Side-chain swaps in a nanobody against an acyl-CoA thioesterase

The target is an acyl-CoA thioesterase from a Clostridiales bacterium: MFVSETRIHVRYADTDRMGIAHHSNYAVWFEEARTEFMAGLGYSYGRVEDEGVLLPLTDLCCSFKKPARYEQTLVVRVKAVRATCVRLRFHYEVVDAADNALVATGTTDHAWTDRALRPVNVMKLRPEIYRALKDCMREEA

The starting nanobody, numbered sequentially rather than by an antibody scheme, is: DVQLQESGGGLVQAGGSLRLSCAASGSLSDFYAVGWWRQAPGKEREFVARITRNGNTLLADSVKGRFTISIDSAENTLALQMNRLKPEDTAVYYCFAINYYDYWGQGTQVTVSS

Predicted complex (target, then binder):
């Protein structure tokens, strides 16, 4: 199973006056992390979109365990946990880079669509992407 | 503006070795992943190998044990060491780099004679 890791530096602009990151930042951090995940499969998000296949978010969940603080470095671990011909679900684990302490967990659900946001079958349109996603979800012995 | 340039291709006898290099106009560490695809005449592009910016490598089954992918941080170059080459490895080899978009070199010809 492929797990991608993305380092995030918590910036002053991400935080309130107490130096604690606003929870809305996790959506942005998850997006960067899944973009890097797709690159790890060999697929650029931007090129796939330019070719008319989109992956809009349908659901986002986040569970906060510890506050994220200004100047902290986080590691966002992401893996695909469900892939069908029309849907994709990612799971996220956010840890402190310094001690690996759990900061947050999350999931995002997506649908494959065309530019008009109509559902499409990725197995028919981009079978190589579908195959790469199914392959990366396999457990290794 | 990202530019990638491959080098090191050529003609080699079966069982031989070649080392391909790819130089980038920007830092390779700025990409999420870098690697190699190849295309034989009349065939579709085939994944060969990639390395992520945190060092995770993936090689196609057809080249595992024979090819090694690496980054030389000091020279800012991506390398593909190809050993025990077979005639079926004959192809144009393309360097690629991915962040939000993907970027490709012009390719370098590798020809393996029997």
């Amino acid at each position: 199973m492929f797990v991608s890791e993305t380092r995030i530096h918590v910036r002053y602009a991400d935080t309130d006056r107490m130096g604690i990151a606003h929870h809305s930042n996790y959506a942005v951090w998850f997006e960067e992390a899944r973009t890097e995940f797709m690159a790890g499969l060999g697929y650029s998000y931007g090129r796939v979109e330019d070719e008319g296949v989109l992956l809009p978010l349908t659901d986002l969940c986040c569970s906060f365990k510890k506050p994220a603080r200004y100047e902290q470095t986080l590691v966002v671990r992401v893996k695909a946990v469900r892939a069908t011909c029309v849907r994709l679900r990612f799971h996220y684990e956010v840890v402190d880079a310094a001690d690996n302490a759990l900061v947050a967990t999350g999931t995002t659900d997506h649908a494959w669509t065309d530019r008009a946001l109509r559902p499409v079958n990725v197995m028919k349109l981009r079978p190589e992407i579908y195959r790469a996603l199914k392959d990366c979800m396999r457990e290794e012995a | 503006d990202v530019q990638l340039q491959e080098s090191g291709g050529g003609l080699v006898q079966a069982g031989g070795s070649l080392r391909l290099s790819c130089a980038a106009s920007g830092s390779l560490s700025d990409f999420y992943a870098v690697g190699w695809w190849r295309q034989a005449p009349g065939k579709e592009r085939e994944f060969v190998a990639r390395i992520t910016r945190n060092g995770n490598t993936l090689l196609a089954d057809s080249v595992k044990g024979r090819f090694t992918i690496s980054i030389d941080s000091a020279e800012n170059t991506l390398a593909l060491q190809m050993n025990r080459l077979k005639p079926e490895d004959t192809a144009v080899y393309y360097c690629f780099a991915i962040n939000y978009y993907d970027y490709w070199g012009q390719g370098t010809q590798v020809t393996v004679s029997s």

All structures and outcomes here are computed predictions, with nothing measured in a lab.

The first trial is Tyr100 to Leu in the binder's CDR3, and predicted binding is lower than for the starting design, which remains the reference (the best design so far). The tyrosine lies against target Thr35, Tyr45 and Gly46, makes backbone-to-backbone hydrogen bonds with the last two, and hydrogen bonds to Glu49. Leucine trades all this for a backbone hydrogen bond to target Ser44, suggesting that the loop sits differently.

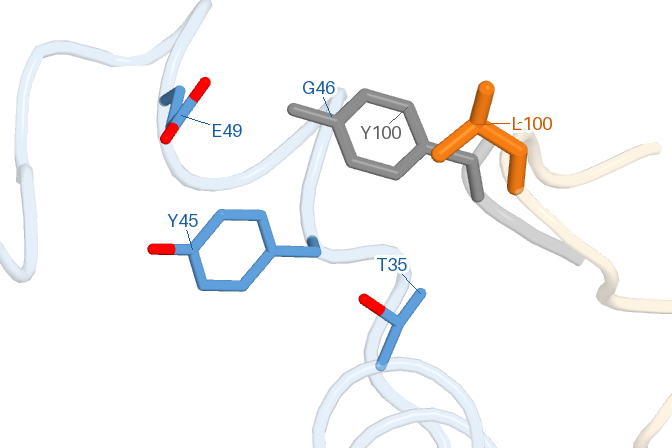
Tyr100 to Leu, with the old side chain gray, the new one orange, and target Thr35, Tyr45, Gly46 and Glu49 blue. Dashes in these pictures mark polar contacts in a single prediction; the text goes by what most predictions agree on, which may be fewer bonds.

After Ala33 to Gln in CDR1, the binder is predicted to hold the target far more loosely. Alanine only grazes target Ala39 and Gly40, and with glutamine the complex cannot be modelled reliably. There is probably too little room against that helix for a longer side chain.

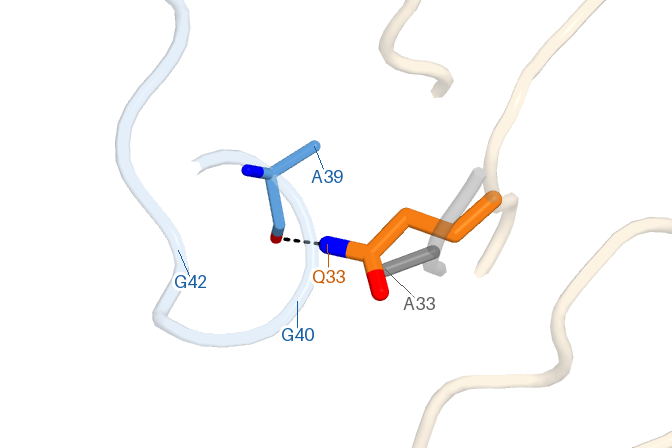
Ala33 to Gln, with target Ala39, Gly40 and Gly42.

Swapping Asn54 to Ser in CDR2 improves computed binding, so serine is carried forward. Asparagine only brushes target Glu5, and serine makes no consistent contact in this model, so the contacts don't explain the gain.

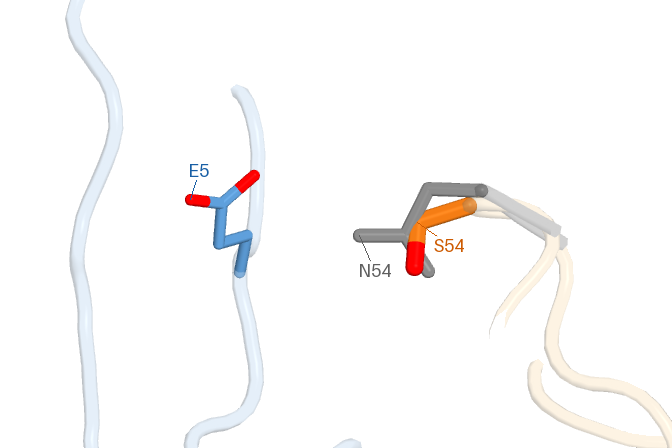
Asn54 to Ser, with target Glu5.

For Asn56 to Asp in CDR2, predicted binding is higher, and this becomes the reference. Both side chains rest against target Phe2. The swap adds a negative charge with little change in shape, but no new contact accounts for the benefit.

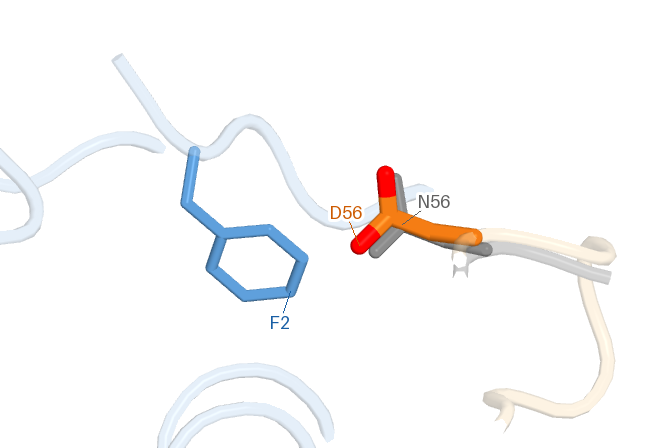
Asn56 to Asp, with target Phe2.

After Tyr100 to His, the binder is expected to hold on about as tightly as the reference, which keeps its tyrosine. Histidine retains the backbone hydrogen bonds with target Tyr45 and Gly46, but loses the packing there and the bond to Glu49. Meanwhile, binder Asp102 gains hydrogen bonds to target Ser44 and Arg47, which may compensate. Taken with the leucine trial, this suggests that a flat ring supporting the backbone pairing matters more than the hydroxyl.

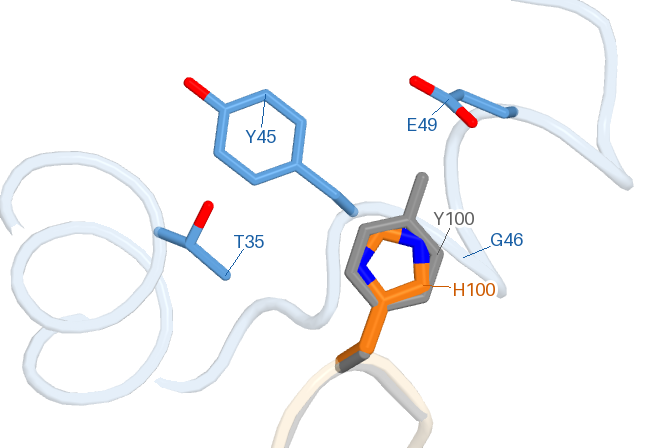
Tyr100 to His, with target Thr35, Tyr45, Gly46 and Glu49.

Swapping Asp102 to Ser in CDR3 greatly weakens computed binding. Aspartate sits against target Ser44 and Arg47 and forms a salt bridge with the arginine. The serine variant has no dependable placement on the target, plausibly because a short, neutral side chain cannot replace that charge pair.

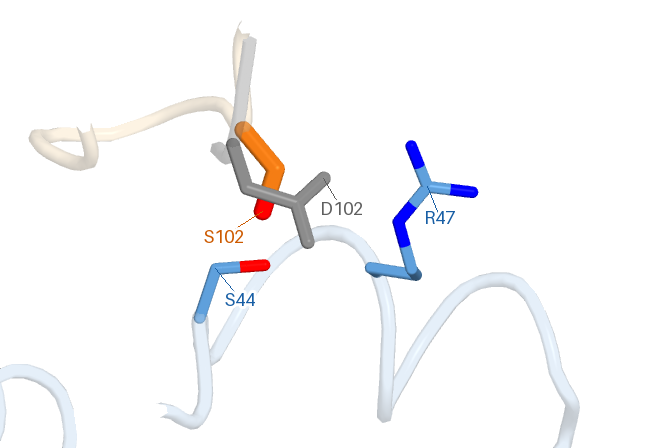
Asp102 to Ser, with the variant laid onto the earlier design's pose beside target Ser44 and Arg47.

For Arg50 to Thr in CDR2, predicted binding is higher, and the swap is kept. Threonine preserves the hydrogen bond to the backbone of target Gly40 and also nestles against that residue. Binder Ala33 now meets target Ala39, framework Trp37 reaches target Tyr43, and binder Tyr32 exchanges target Ala39 for Glu32. Glycine leaves its backbone exposed, so a compact partner probably lets the two surfaces settle closer.

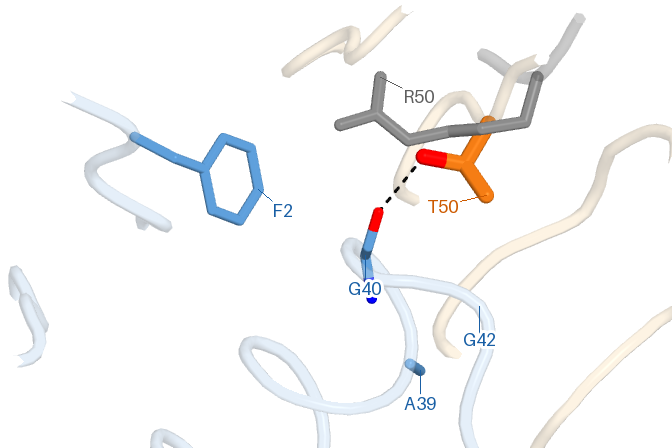
Arg50 to Thr, with target Phe2, Ala39, Gly40 and Gly42.

After Ile98 to Ser in CDR3, the modelled hold on the target is far looser. Isoleucine covers target Ala39, Gly42, Tyr43 and Ser44, whereas serine only skims Ala39 and Ser44. Some contacts appear elsewhere, but binder Phe47, Arg53 and Asp56 lose their packing against target Leu41, Glu36 and Phe2, respectively. The hydrophobic bulk seems to help seat the whole interface.

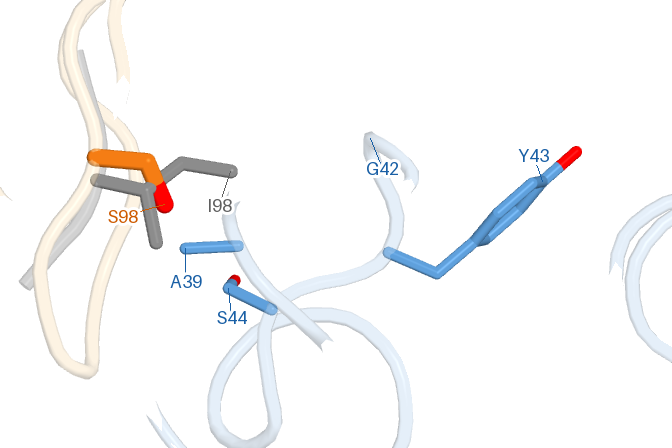
Ile98 to Ser, with target Ala39, Gly42, Tyr43 and Ser44.

Swapping Thr52 to Phe in CDR2 sharply weakens predicted binding. Threonine makes only glancing contact with target Phe2, Glu36 and Gly40, and the phenylalanine variant yields no trustworthy complex. As at binder position 33, light contact may mark a space too narrow for a large residue.

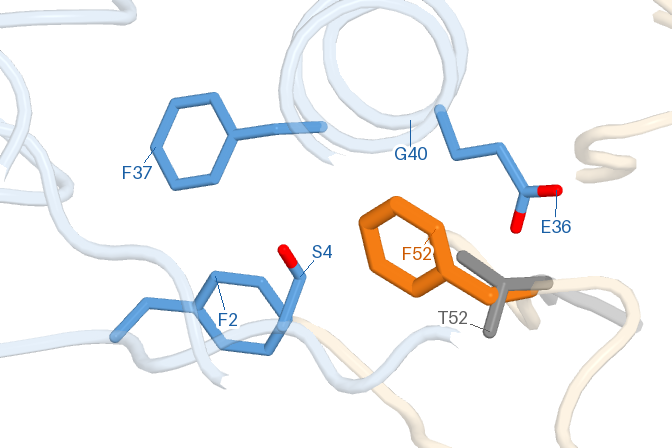
Thr52 to Phe, with target Phe2, Ser4, Glu36, Phe37 and Gly40.

For Arg53 to Tyr in CDR2, computed binding is far lower. In the reference, arginine forms salt bridges with target Glu32 and Glu36, a helical turn apart, and lies along Glu36. Tyrosine hardly reaches Glu36, and binder Asp102 also loses its hydrogen bond to target Ser44. This acidic patch appears to need a positive partner.

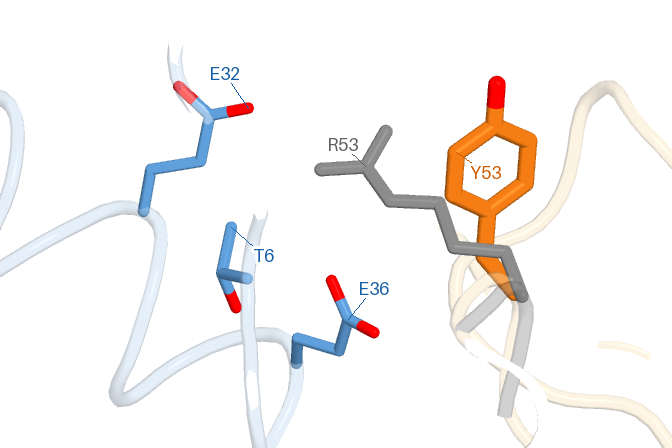
Arg53 to Tyr, with target Thr6, Glu32 and Glu36.

After Asp56 to Ile, the binder is predicted to hold on more tightly, making this the new reference. Aspartate touches target Phe2 and by now hydrogen bonds to the backbone of Glu5, but its negative charge sits close to that glutamate's. Isoleucine packs against both residues. Removing the repulsion and adding nonpolar surface probably outweighs the lost bond, though charge alone can't explain this position, since aspartate does better than neutral asparagine.

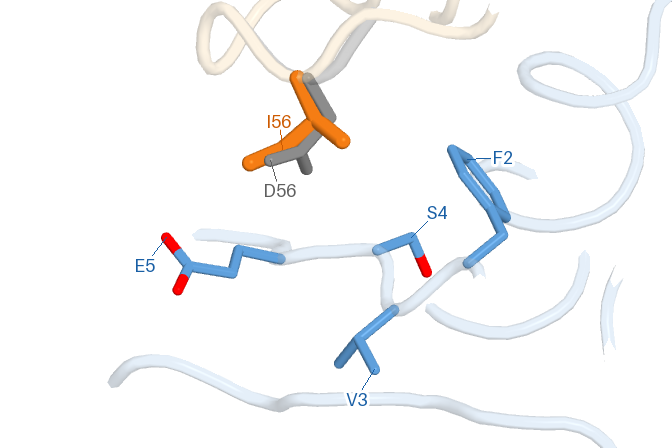
Asp56 to Ile, with target Phe2, Val3, Ser4 and Glu5.

Swapping Leu58 to Thr in CDR2 weakens modelled binding. Leucine fits against target Phe2 and Leu41, while the smaller, more polar threonine merely brushes Phe2 and Gly40. Among other shifts, binder Ser54 loses a hydrogen bond that it makes in the reference to the backbone of target Glu5. The hydrophobic patch likely needs a longer nonpolar side chain.

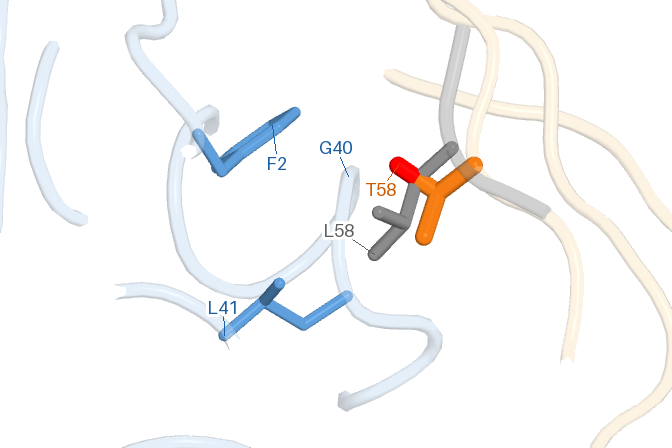
Leu58 to Thr, with target Phe2, Gly40 and Leu41.

For Arg53 to Tyr, now with Ile56 in the binder, predicted binding is again far lower. The salt bridges to target Glu32 and Glu36 give way to a faint contact with Glu36. This time no contacts are lost elsewhere, which points more directly to the missing charge pairs.

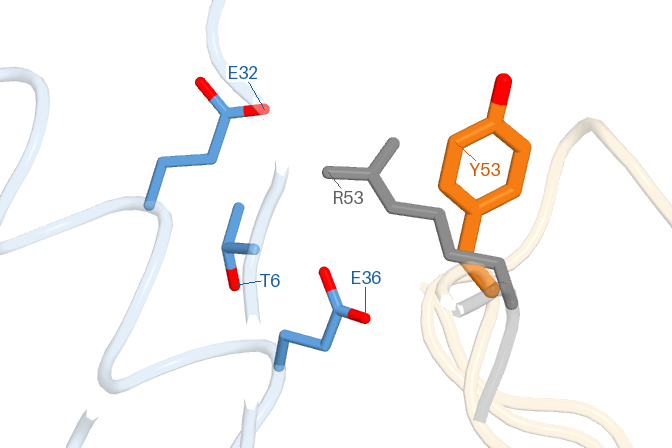
Arg53 to Tyr, beside target Thr6, Glu32 and Glu36.

After Asp102 to Asn, the expected hold is far looser than the reference's. Aspartate hydrogen bonds to target Ser44 and pairs with Arg47, whereas asparagine only grazes Arg47. Binder Tyr32, Arg53 and Tyr100 lose some packing too. Asparagine is nearly the same size as aspartate, so this trial and the serine one together suggest that the charge is what counts.

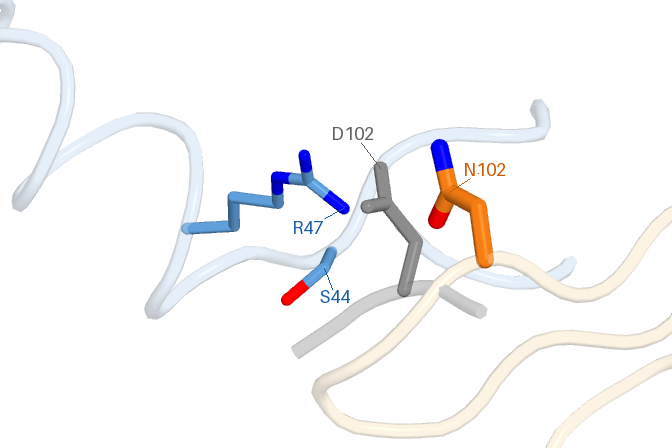
Asp102 to Asn, with target Ser44 and Arg47.

Swapping Thr50 to His greatly weakens computed binding. Histidine still hydrogen bonds to the backbone of target Gly40 but no longer fits snugly against it. Binder Ala33 comes away from target Ala39, and binder Trp37 from target Gly42 and Tyr43, as though the ring props the surfaces apart.

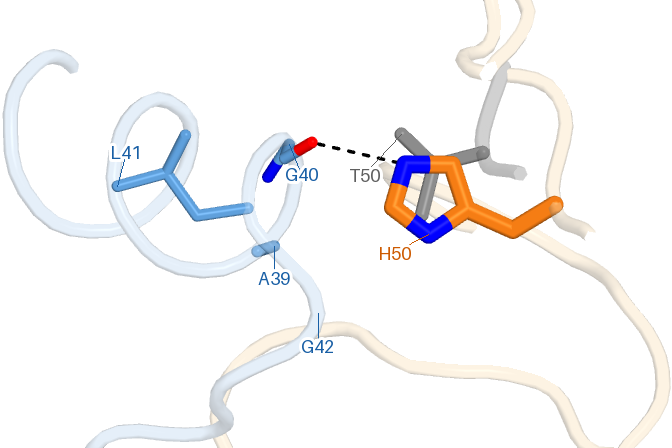
Thr50 to His, with target Ala39, Gly40, Leu41 and Gly42.

For Thr50 to Lys, predicted binding is far lower. Again the hydrogen bond to target Gly40 survives without the packing, and binder Ala33 and Trp37 lose contacts. Binder Tyr32 moves from target Glu32 back to Ala39. Arginine, histidine and lysine all bond to the same backbone, so threonine's advantage probably lies in its compact fit.

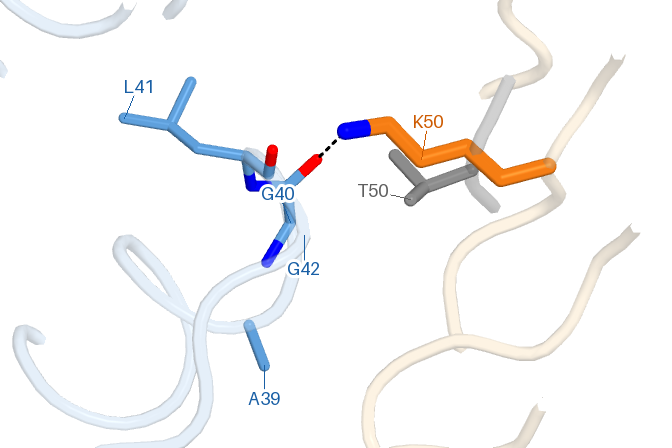
Thr50 to Lys, with target Ala39, Gly40, Leu41 and Gly42.

After Leu58 to Met, the binder is predicted to hold on about as tightly as the reference, so leucine stays. Methionine keeps the contact with target Phe2 but not Leu41, and binder Lys64 gains a salt bridge with target Glu140. Covering Phe2, which threonine fails to do, may be enough, although the new bridge could be masking a loss.

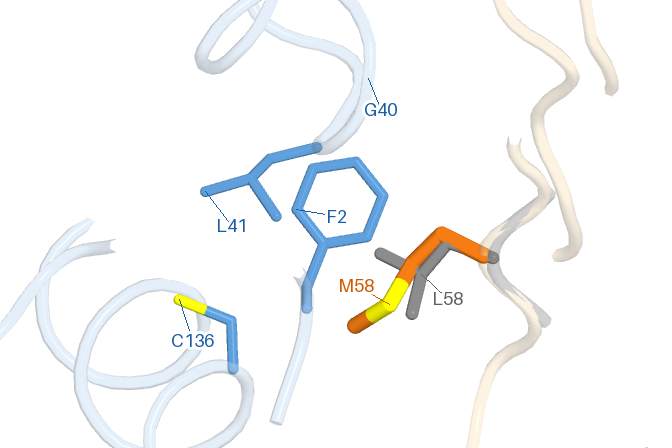
Leu58 to Met, with target Phe2, Gly40, Leu41 and Cys136.

The best design overall carries Arg50 to Thr, Asn54 to Ser and Asn56 to Ile (by way of Asp), and is predicted to bind far better than the start, with a confidently modelled interface. Its sequence is: DVQLQESGGGLVQAGGSLRLSCAASGSLSDFYAVGWWRQAPGKEREFVATITRSGITLLADSVKGRFTISIDSAENTLALQMNRLKPEDTAVYYCFAINYYDYWGQGTQVTVSS

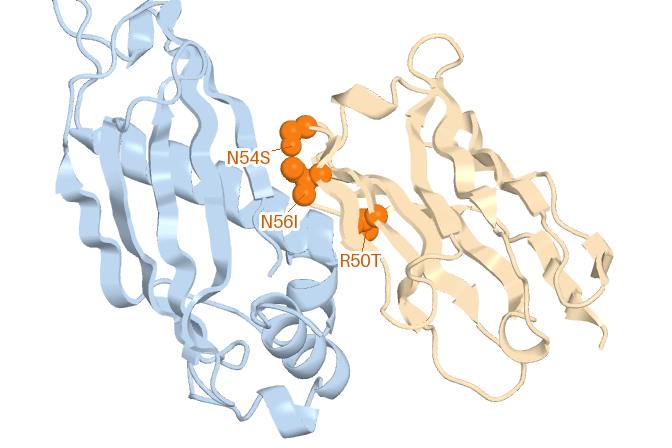
The final complex, with the target pale blue, the binder pale orange, and side chains that differ from the start as orange spheres.

Against this target, the predictions favor a close-fitting center flanked by matched charges. The binder does best with a positive Arg53 facing target Glu32 and Glu36, and a negative Asp102 facing target Arg47 and Ser44. Between them, hydrophobic Ile98 covers target Ala39 and Gly42 to Ser44, while compact Thr50 sits on target Gly40, with binder Trp37 and Phe47 packed nearby.

Around target Phe2, the predictions favor sizeable nonpolar side chains: isoleucine at binder position 56, and leucine or methionine at 58. At binder position 100, tyrosine or histidine preserves the backbone pairing with target Gly46, and at 54 serine is preferred to asparagine for reasons that remain unclear. The binder swaps to avoid are those that neutralize 53 or 102, put small polar residues at 58 or 98, replace the ring at 100 with leucine, or add bulk at 33, 50 or 52.